A nanobody against a Mycobacteriales OB-fold protein, swap by swap

The surface this nanobody covered was a largely nonpolar patch of helix, bordered by strands and loops, on an OB-fold domain-containing protein from Mycobacteriales. All structures and outcomes here came from computation, with nothing measured at the bench.

Target sequence: MIVSLRGTVIDITAHHAVIECAGVGYQVLATPSTLGHLTRGAETFILITMIVREESQTLYGFLDAATRDMFATLPKDVKFITPEVLASATIFGLDNQPRKLDPN

Starting nanobody: QVQLQESGGGLVQAGGSLRLSCAASGSSSIPLSRGWYRQAPGKQRELLASIYFDGGIVYADSVKDRFTISRDNAKNTVYLQINSLKPEDTAVYYCNSEDFDDDYDLEDYWGQGTQVTVSS

Co-folded model of the target and the binder:
Amino acid sequence: MIVSLRGTVIDITAHHAVIECAGVGYQVLATPSTLGHLTRGAETFILITMIVREESQTLYGFLDAATRDMFATLPKDVKFITPEVLASATIFGLDNQPRKLDPN
Amino acid sequence: QVQLQESGGGLVQAGGSLRLSCAASGSSSIPLSRGWYRQAPGKQRELLASIYFDGGIVYADSVKDRFTISRDNAKNTVYLQINSLKPEDTAVYYCNSEDFDDDYDLEDYWGQGTQVTVSS
Repeated sequence: MIVSLRGTVIDITAHHAVIECAGVGYQVLATPSTLGHLTRGAETFILITMIVREESQTLYGFLDAATRDMFATLPKDVKFITPEVLASATIFGLDNQPRKLDPN
Repeated sequence: QVQLQESGGGLVQAGGSLRLSCAASGSSSIPLSRGWYRQAPGKQRELLASIYFDGGIVYADSVKDRFTISRDNAKNTVYLQINSLKPEDTAVYYCNSEDFDDDYDLEDYWGQGTQVTVSS
């Protein structure tokens, strides 16, 4: 279970960043506000909510715990409870595919 | 199941303004994002503006100086103020919502659209 990354920002797009940690590049989805605070080539520390599906794993990145905790409340009928339960329980509810691409 | 209802479209003269509204119902969850798209005949649907759960806003370059998105969380409603309208803004305007369902899948929801027609 990935809960944070510390590494170098090697790519930034409109929908994700790539954080390289010890030679491994991690695709991290983030909001436009979060992506706007990243700098290509800089070392960064990012909080992660990892969403695990049967055939996919998606990393969502945040620059502060308040935003990460707010993100954890977005799934229907899921209540925010504790950070430990949140870290283990919030993996569900997202897939690898941003839904904004479907209309096009 | 999220249901979106757009309103505020209509016929307006060039240079005029409209305020589009999108009221959401049928869900207790907070959306990941809520946004506005438009589609003119023979063109692809294009993003105009989107507001994210963290308050971040994105605008398409073509409209960023004329359009303003805003949100009223108490009414579960998102607005698009569209100013200095031009005939090329004529399109059907759609509200979109990205929401997590109860299986934790991210779902796109769309309103039926509201027509905006700009006459010269």

Numbering runs sequentially along each chain, with no antibody scheme. At the start, the binder's CDR1 leaned on target Leu74 and Lys76, CDR2 covered Thr31, Pro32 and the helix around Phe71, and CDR3 reached Phe71, Leu74, Pro75 and Arg53. Each candidate was made from the best design up to that point, the reference, and compared with it. All swaps were in the binder.

The first candidate carried I30M and D105S, and its predicted affinity went up. In CDR1, Met30 rested on target Leu74 as isoleucine had, keeping that contact nonpolar. In CDR3, Ser105 gave up the aspartate's salt bridge to target Arg53 and only grazed it. The binder shifted, bringing its Asp102 against target Val78. Neither swap could be credited alone, but the salt bridge was apparently dispensable. This became the reference.

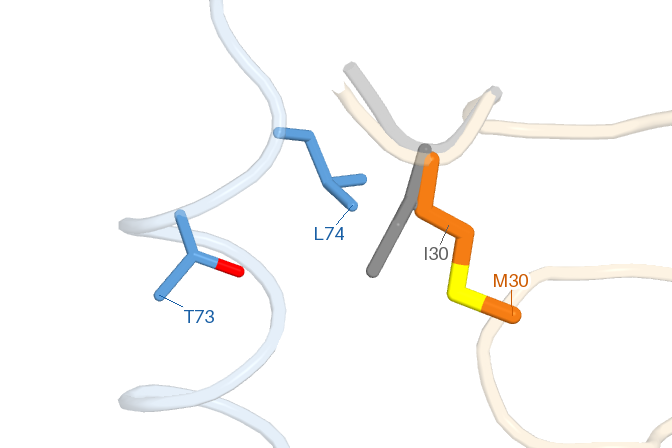
I30M near target Thr73 and Leu74, with the old side chain gray, the new one orange and target residues blue. Only one of the repeated predictions is pictured each time, with dashes for its possible hydrogen bonds; the discussion ignores those that don't recur across predictions.

With D102M and Y109F, both in CDR3, the nanobody was predicted to associate far less readily than the reference. Met102 traded target Val78 for Asp77, Lys79 and a backbone hydrogen bond with Lys76. Phe109, lacking the tyrosine hydroxyl, lost a hydrogen bond to Lys76 and lay against target Phe80. As the binder moved, its Phe100 and Tyr104 left target Leu74 and Pro75, respectively, for Lys76. Losing that nonpolar packing may have outweighed the gains, and the reference stayed.

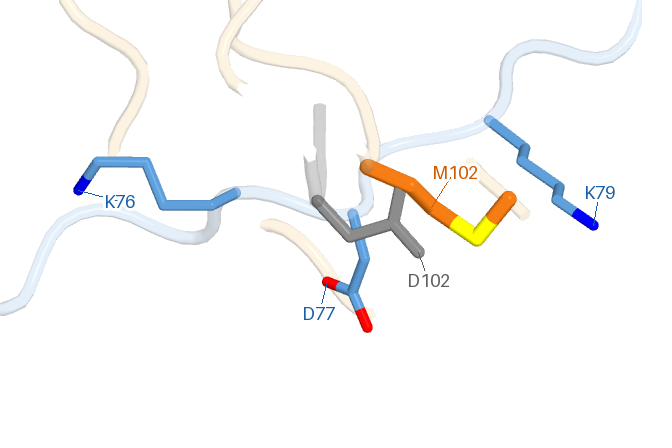
D102M near target Lys76, Asp77 and Lys79, with the old binder overlaid on the new pose.

For D54S with Y109W, the computed binding verdict was strongly unfavorable. Asp54 in CDR2 had nestled against target Thr31 and hydrogen bonded to it, while Tyr109 had bonded to Lys76. Serine has a shorter reach and no charge, and tryptophan is bulkier and has no hydroxyl, so both bonds were at risk. No reliable bound arrangement emerged, leaving the new contacts unknown.

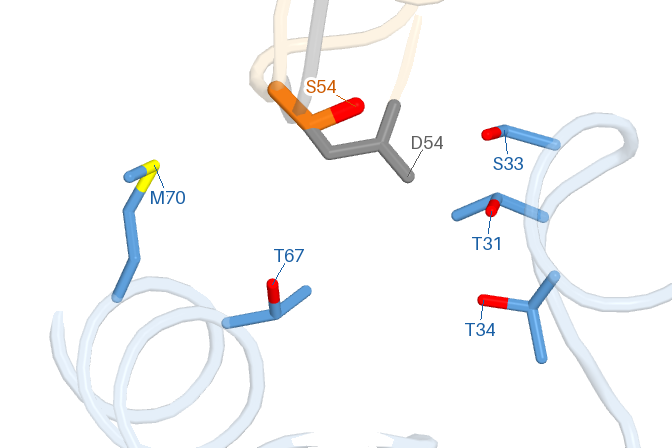
D54S near target Thr31, Ser33 and Thr34, overlaid on the reference pose.

Predicted affinity for the D54L and D102E variant fell sharply. Leucine is close to aspartate in shape, but its side chain cannot hydrogen bond to target Thr31. Glutamate kept the charge at 102 while lengthening a residue that had touched target Val78. The binder could not be placed with confidence, so these were only possible causes.

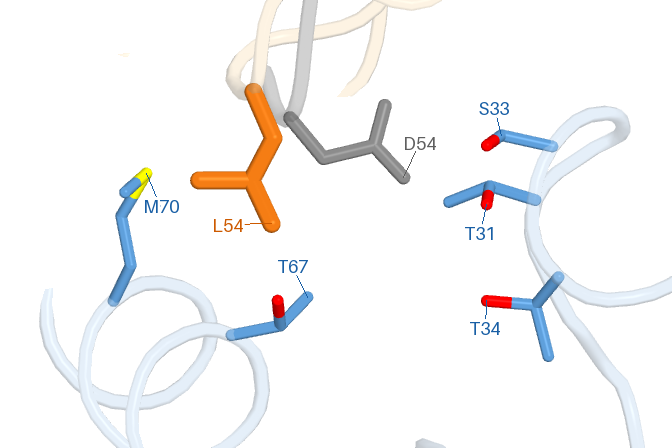
D54L near target Thr31, Thr34 and Thr67, overlaid on the reference pose.

Pairing D54S with D102G gave a nanobody expected to bind much less readily. Glycine removed the side chain that had met target Val78 and probably loosened CDR3. The bound position was again uncertain. Serine at 54 had now fared badly with different partners, which cast suspicion on it without isolating it.

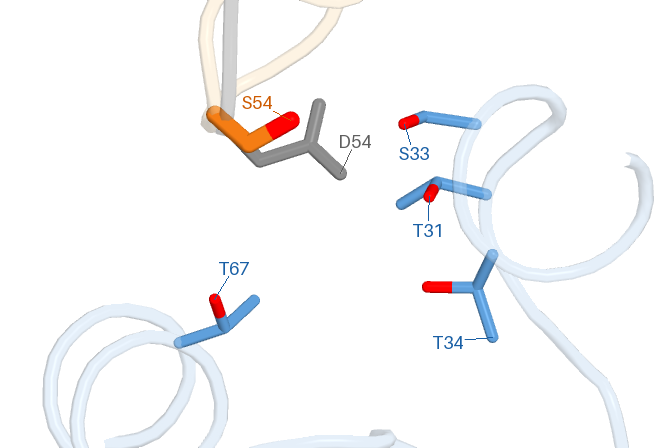
D54S beside target Thr31, Ser33 and Thr67, overlaid on the reference pose.

Looking at F53L with Y104S, the modelled verdict was heavily negative. Binder Phe53 in CDR2 had spread across target Thr31, Thr67, Met70, Phe71 and Leu74, and Tyr104 in CDR3 had covered Ile51 and Pro75. Leucine offers less surface than a flat ring, and serine offers very little. No dependable complex was found, plausibly because both loops lost nonpolar bulk at once.

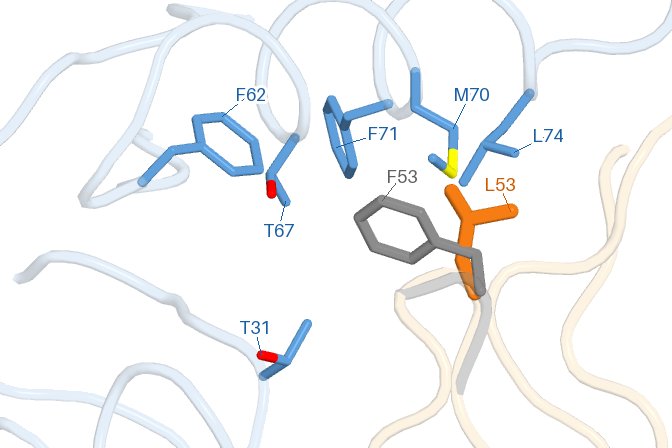
F53L among target Thr31, Thr67, Met70, Phe71 and Leu74, overlaid on the reference pose.

The Y52I and D54N candidate, changed only in CDR2, dropped steeply in predicted affinity. Tyr52 had lain on target Thr31 and Pro32, and aromatic rings stack well on proline in a way branched isoleucine cannot. Asparagine kept the size and hydrogen bonding ability of Asp54 but removed its charge. With no trustworthy pose, it was unclear whether the ring or the charge mattered more.

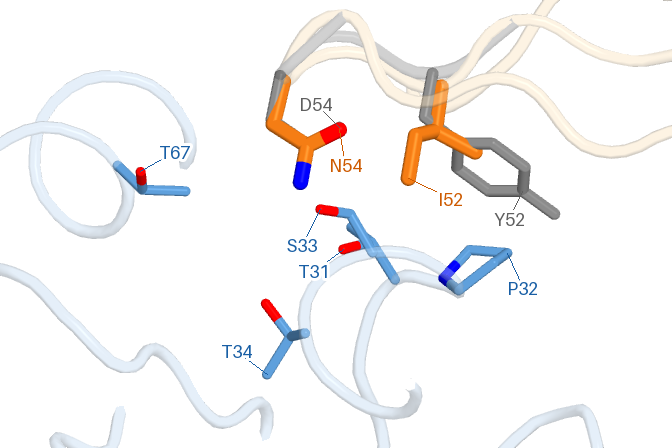
Y52I and D54N near target Thr31, Pro32 and Ser33, overlaid on the reference pose.

With S29D and Y52L, computed association was far weaker than for the reference. Ser29 in CDR1 had hydrogen bonded to the backbone of target Leu74. If its hydroxyl was the donor, a charged aspartate could not have replaced it. Leu52 also removed the ring that had covered target Pro32. The modelling settled on no clear binding position.

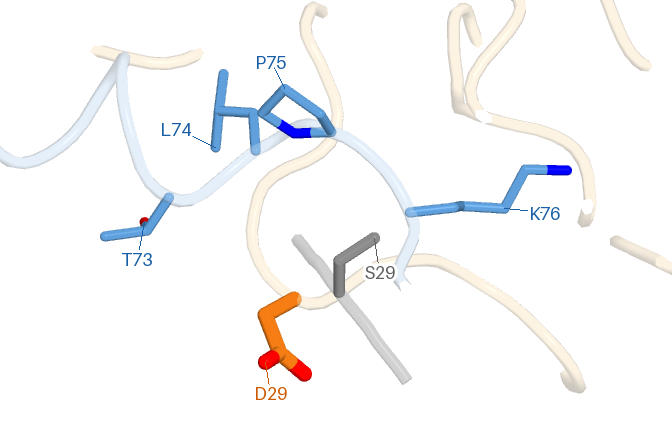
S29D near target Leu74, Pro75 and Lys76, overlaid on the reference pose.

The predicted verdict on M30Y with D54H was decidedly poor. Flexible Met30 had fitted against target Leu74, and Asp54 against Thr31. Both became rigid rings that might have crowded those spots, although the complex was too uncertain to show any clash.

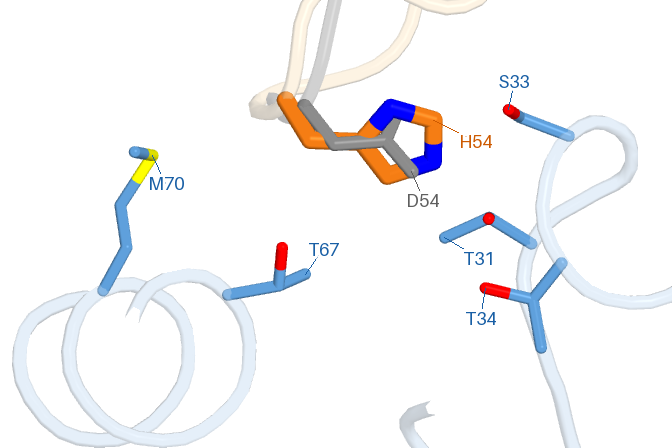
D54H near target Thr31, Thr34 and Met70, overlaid on the reference pose.

Expected affinity for M30F with Y52L went down by a wide margin. This put a ring where methionine had met target Leu74 and took one away from Thr31 and Pro32. No credible pose resulted. Each swap resembled or repeated one from an earlier losing pair, so either could have been responsible, and the reference remained the first candidate.

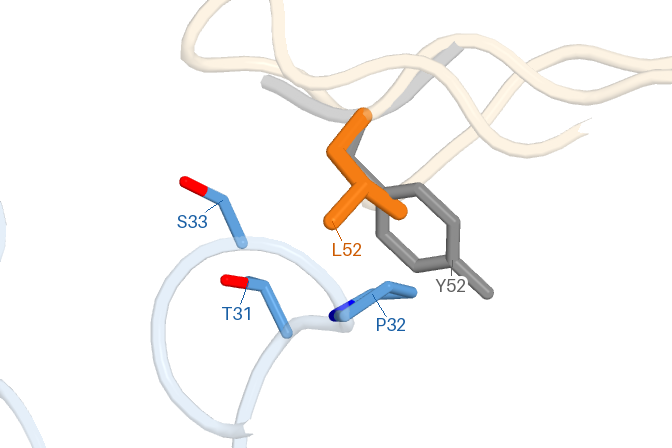
Y52L near target Thr31, Pro32 and Ser33, overlaid on the reference pose.

The R34M and D102M variant was predicted to associate more readily than the reference. Position 34 in CDR1 made no consistent target contact as either residue, so contacts did not explain any part it played. Met102 left target Val78 to lie along Pro75, Lys76 and Asp77, with a backbone hydrogen bond to Lys76. Binder Asp99 also gained a salt bridge to that lysine. An uncharged, flexible chain plausibly suited the neighborhood of Pro75 and acidic Asp77 better than aspartate did. Since D102M had lost alongside Y109F, its value apparently depended on its partner. Both swaps were carried into the new reference.

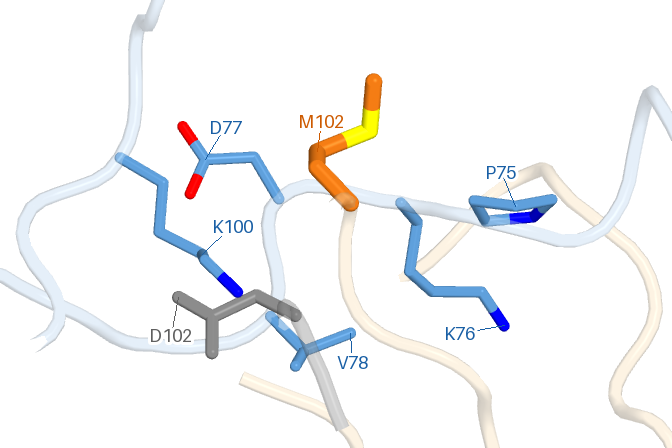
D102M near target Pro75, Lys76, Asp77 and Val78.

For F100L with M102D, both in CDR3, the modelled verdict was very unfavorable. Phe100 had covered target Tyr60, Phe71, Leu74 and Pro75, whereas Leu100 touched Phe71 and Lys76. Asp102 lost the methionine's packing, and the backbone bonds from both positions slid from Lys76 to Asp77. The shifted binder gained polar contacts to target Asp77, Arg53 and Tyr60, but its Leu32 came off Leu74 and its Asp99 salt bridge broke. The new polar contacts seemed a poor exchange.

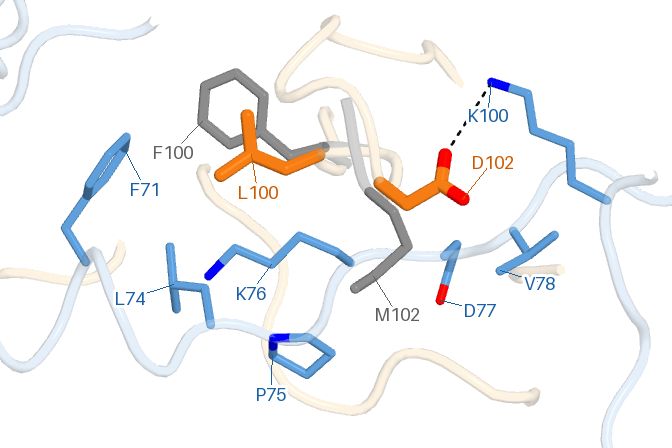
F100L and M102D near target Phe71, Leu74, Pro75, Lys76 and Asp77.

Predicted affinity for V58I with E107S declined greatly. Val58 in CDR2 had touched target Pro32, and isoleucine added only one carbon. Glu107 in CDR3 had no regular partner on the target. The variant had no convincing bound position, and the old contacts did not explain so large a drop.

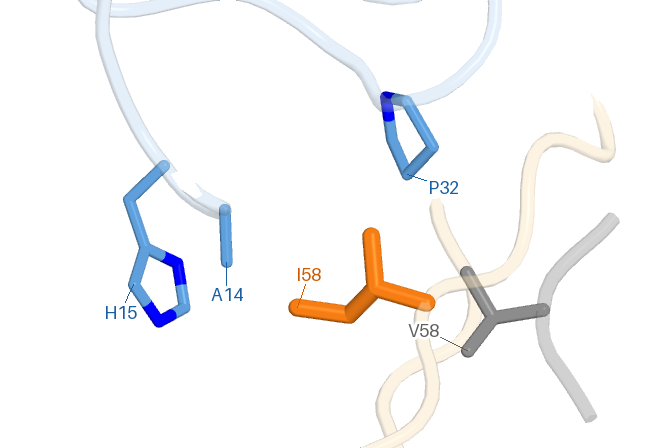
V58I near target Ala14, His15 and Pro32.

Combining D54L and F100T gave far less ready association in the model. Leucine removed the side chain hydrogen bond to target Thr31, while small, polar threonine replaced the ring that had spanned Tyr60, Phe71, Leu74 and Pro75. The binder could not be reliably positioned, consistent with weakened contacts in both CDR2 and CDR3.

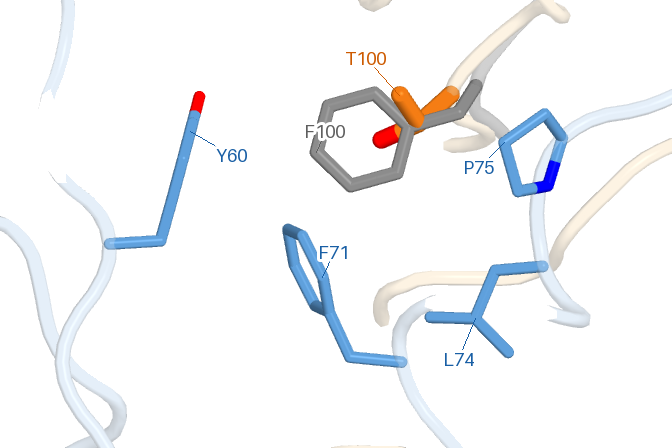
F100T near target Tyr60, Phe71, Leu74 and Pro75, overlaid on the reference pose.

Looking at F100I with M102D, the computed verdict was strongly against it. Ile100 kept target Phe71, Leu74, Pro75 and the backbone bond to Lys76, but did not reach Tyr60. Asp102 only brushed Pro75 and Lys76, and the binder's Asp99 salt bridge was lost. That bridge had arrived with Met102 and vanished in both reversions, suggesting that methionine helped position the loop, though another swap was always present.

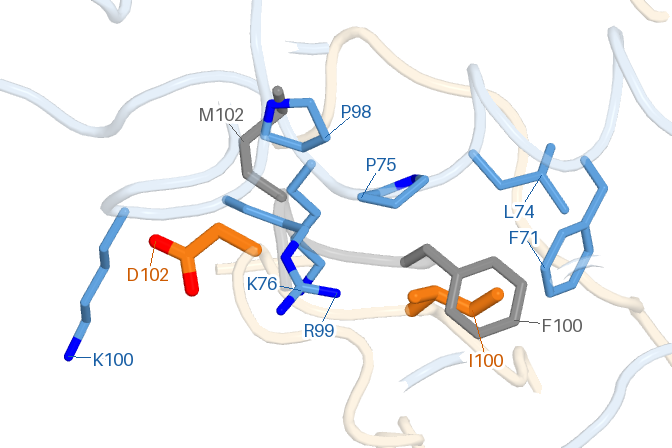
F100I and M102D near target Phe71, Leu74, Pro75 and Lys76.

With P31N and L32H in CDR1, predicted affinity went far down. Binder Pro31 had made only glancing contact with target Leu74 but may have stiffened the loop, while Leu32 had rested directly on Leu74. More polar replacements seemed ill suited to that greasy neighbor, although no firm pose was available to check.

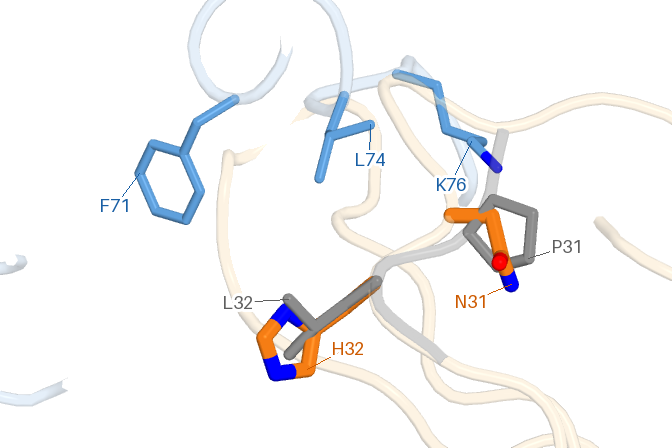
P31N and L32H near target Phe71, Leu74 and Lys76, overlaid on the reference pose.

The best design overall was therefore the one carrying I30M, R34M, D102M and D105S. It was predicted to bind far better than the starting nanobody, with a confidently modelled interface.

Final nanobody: QVQLQESGGGLVQAGGSLRLSCAASGSSSMPLSMGWYRQAPGKQRELLASIYFDGGIVYADSVKDRFTISRDNAKNTVYLQINSLKPEDTAVYYCNSEDFDMDYSLEDYWGQGTQVTVSS

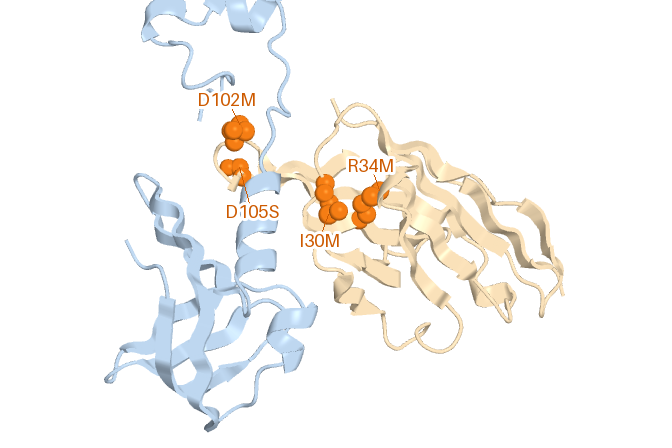
The whole final complex, with the target pale blue, the binder pale orange and side chains that differ from the start as orange spheres.

Because the swaps came in pairs, the preferences at single positions were inferences. The predictions favored covering the target's nonpolar patch around Phe71, Leu74 and Pro75 with aromatic rings at binder positions 53, 100 and 104, flanked by aliphatic Met30 and Leu32 on Leu74. At target Thr31 and Pro32, they favored Tyr52, Val58 and a hydrogen bonding Asp54. Along the target loop at Lys76, they favored flexible, uncharged Met102, backbone hydrogen bonds from positions 100 and 102, and a salt bridge from Asp99, with Ser29 and Tyr109 left alone. A salt bridge to target Arg53 appeared optional. The changes to avoid, by these predictions, were shrinking the aromatic residues, replacing Asp54, putting a ring at 30, making 31 and 32 polar, and trading nonpolar coverage of Leu74 for polar contacts at the rim.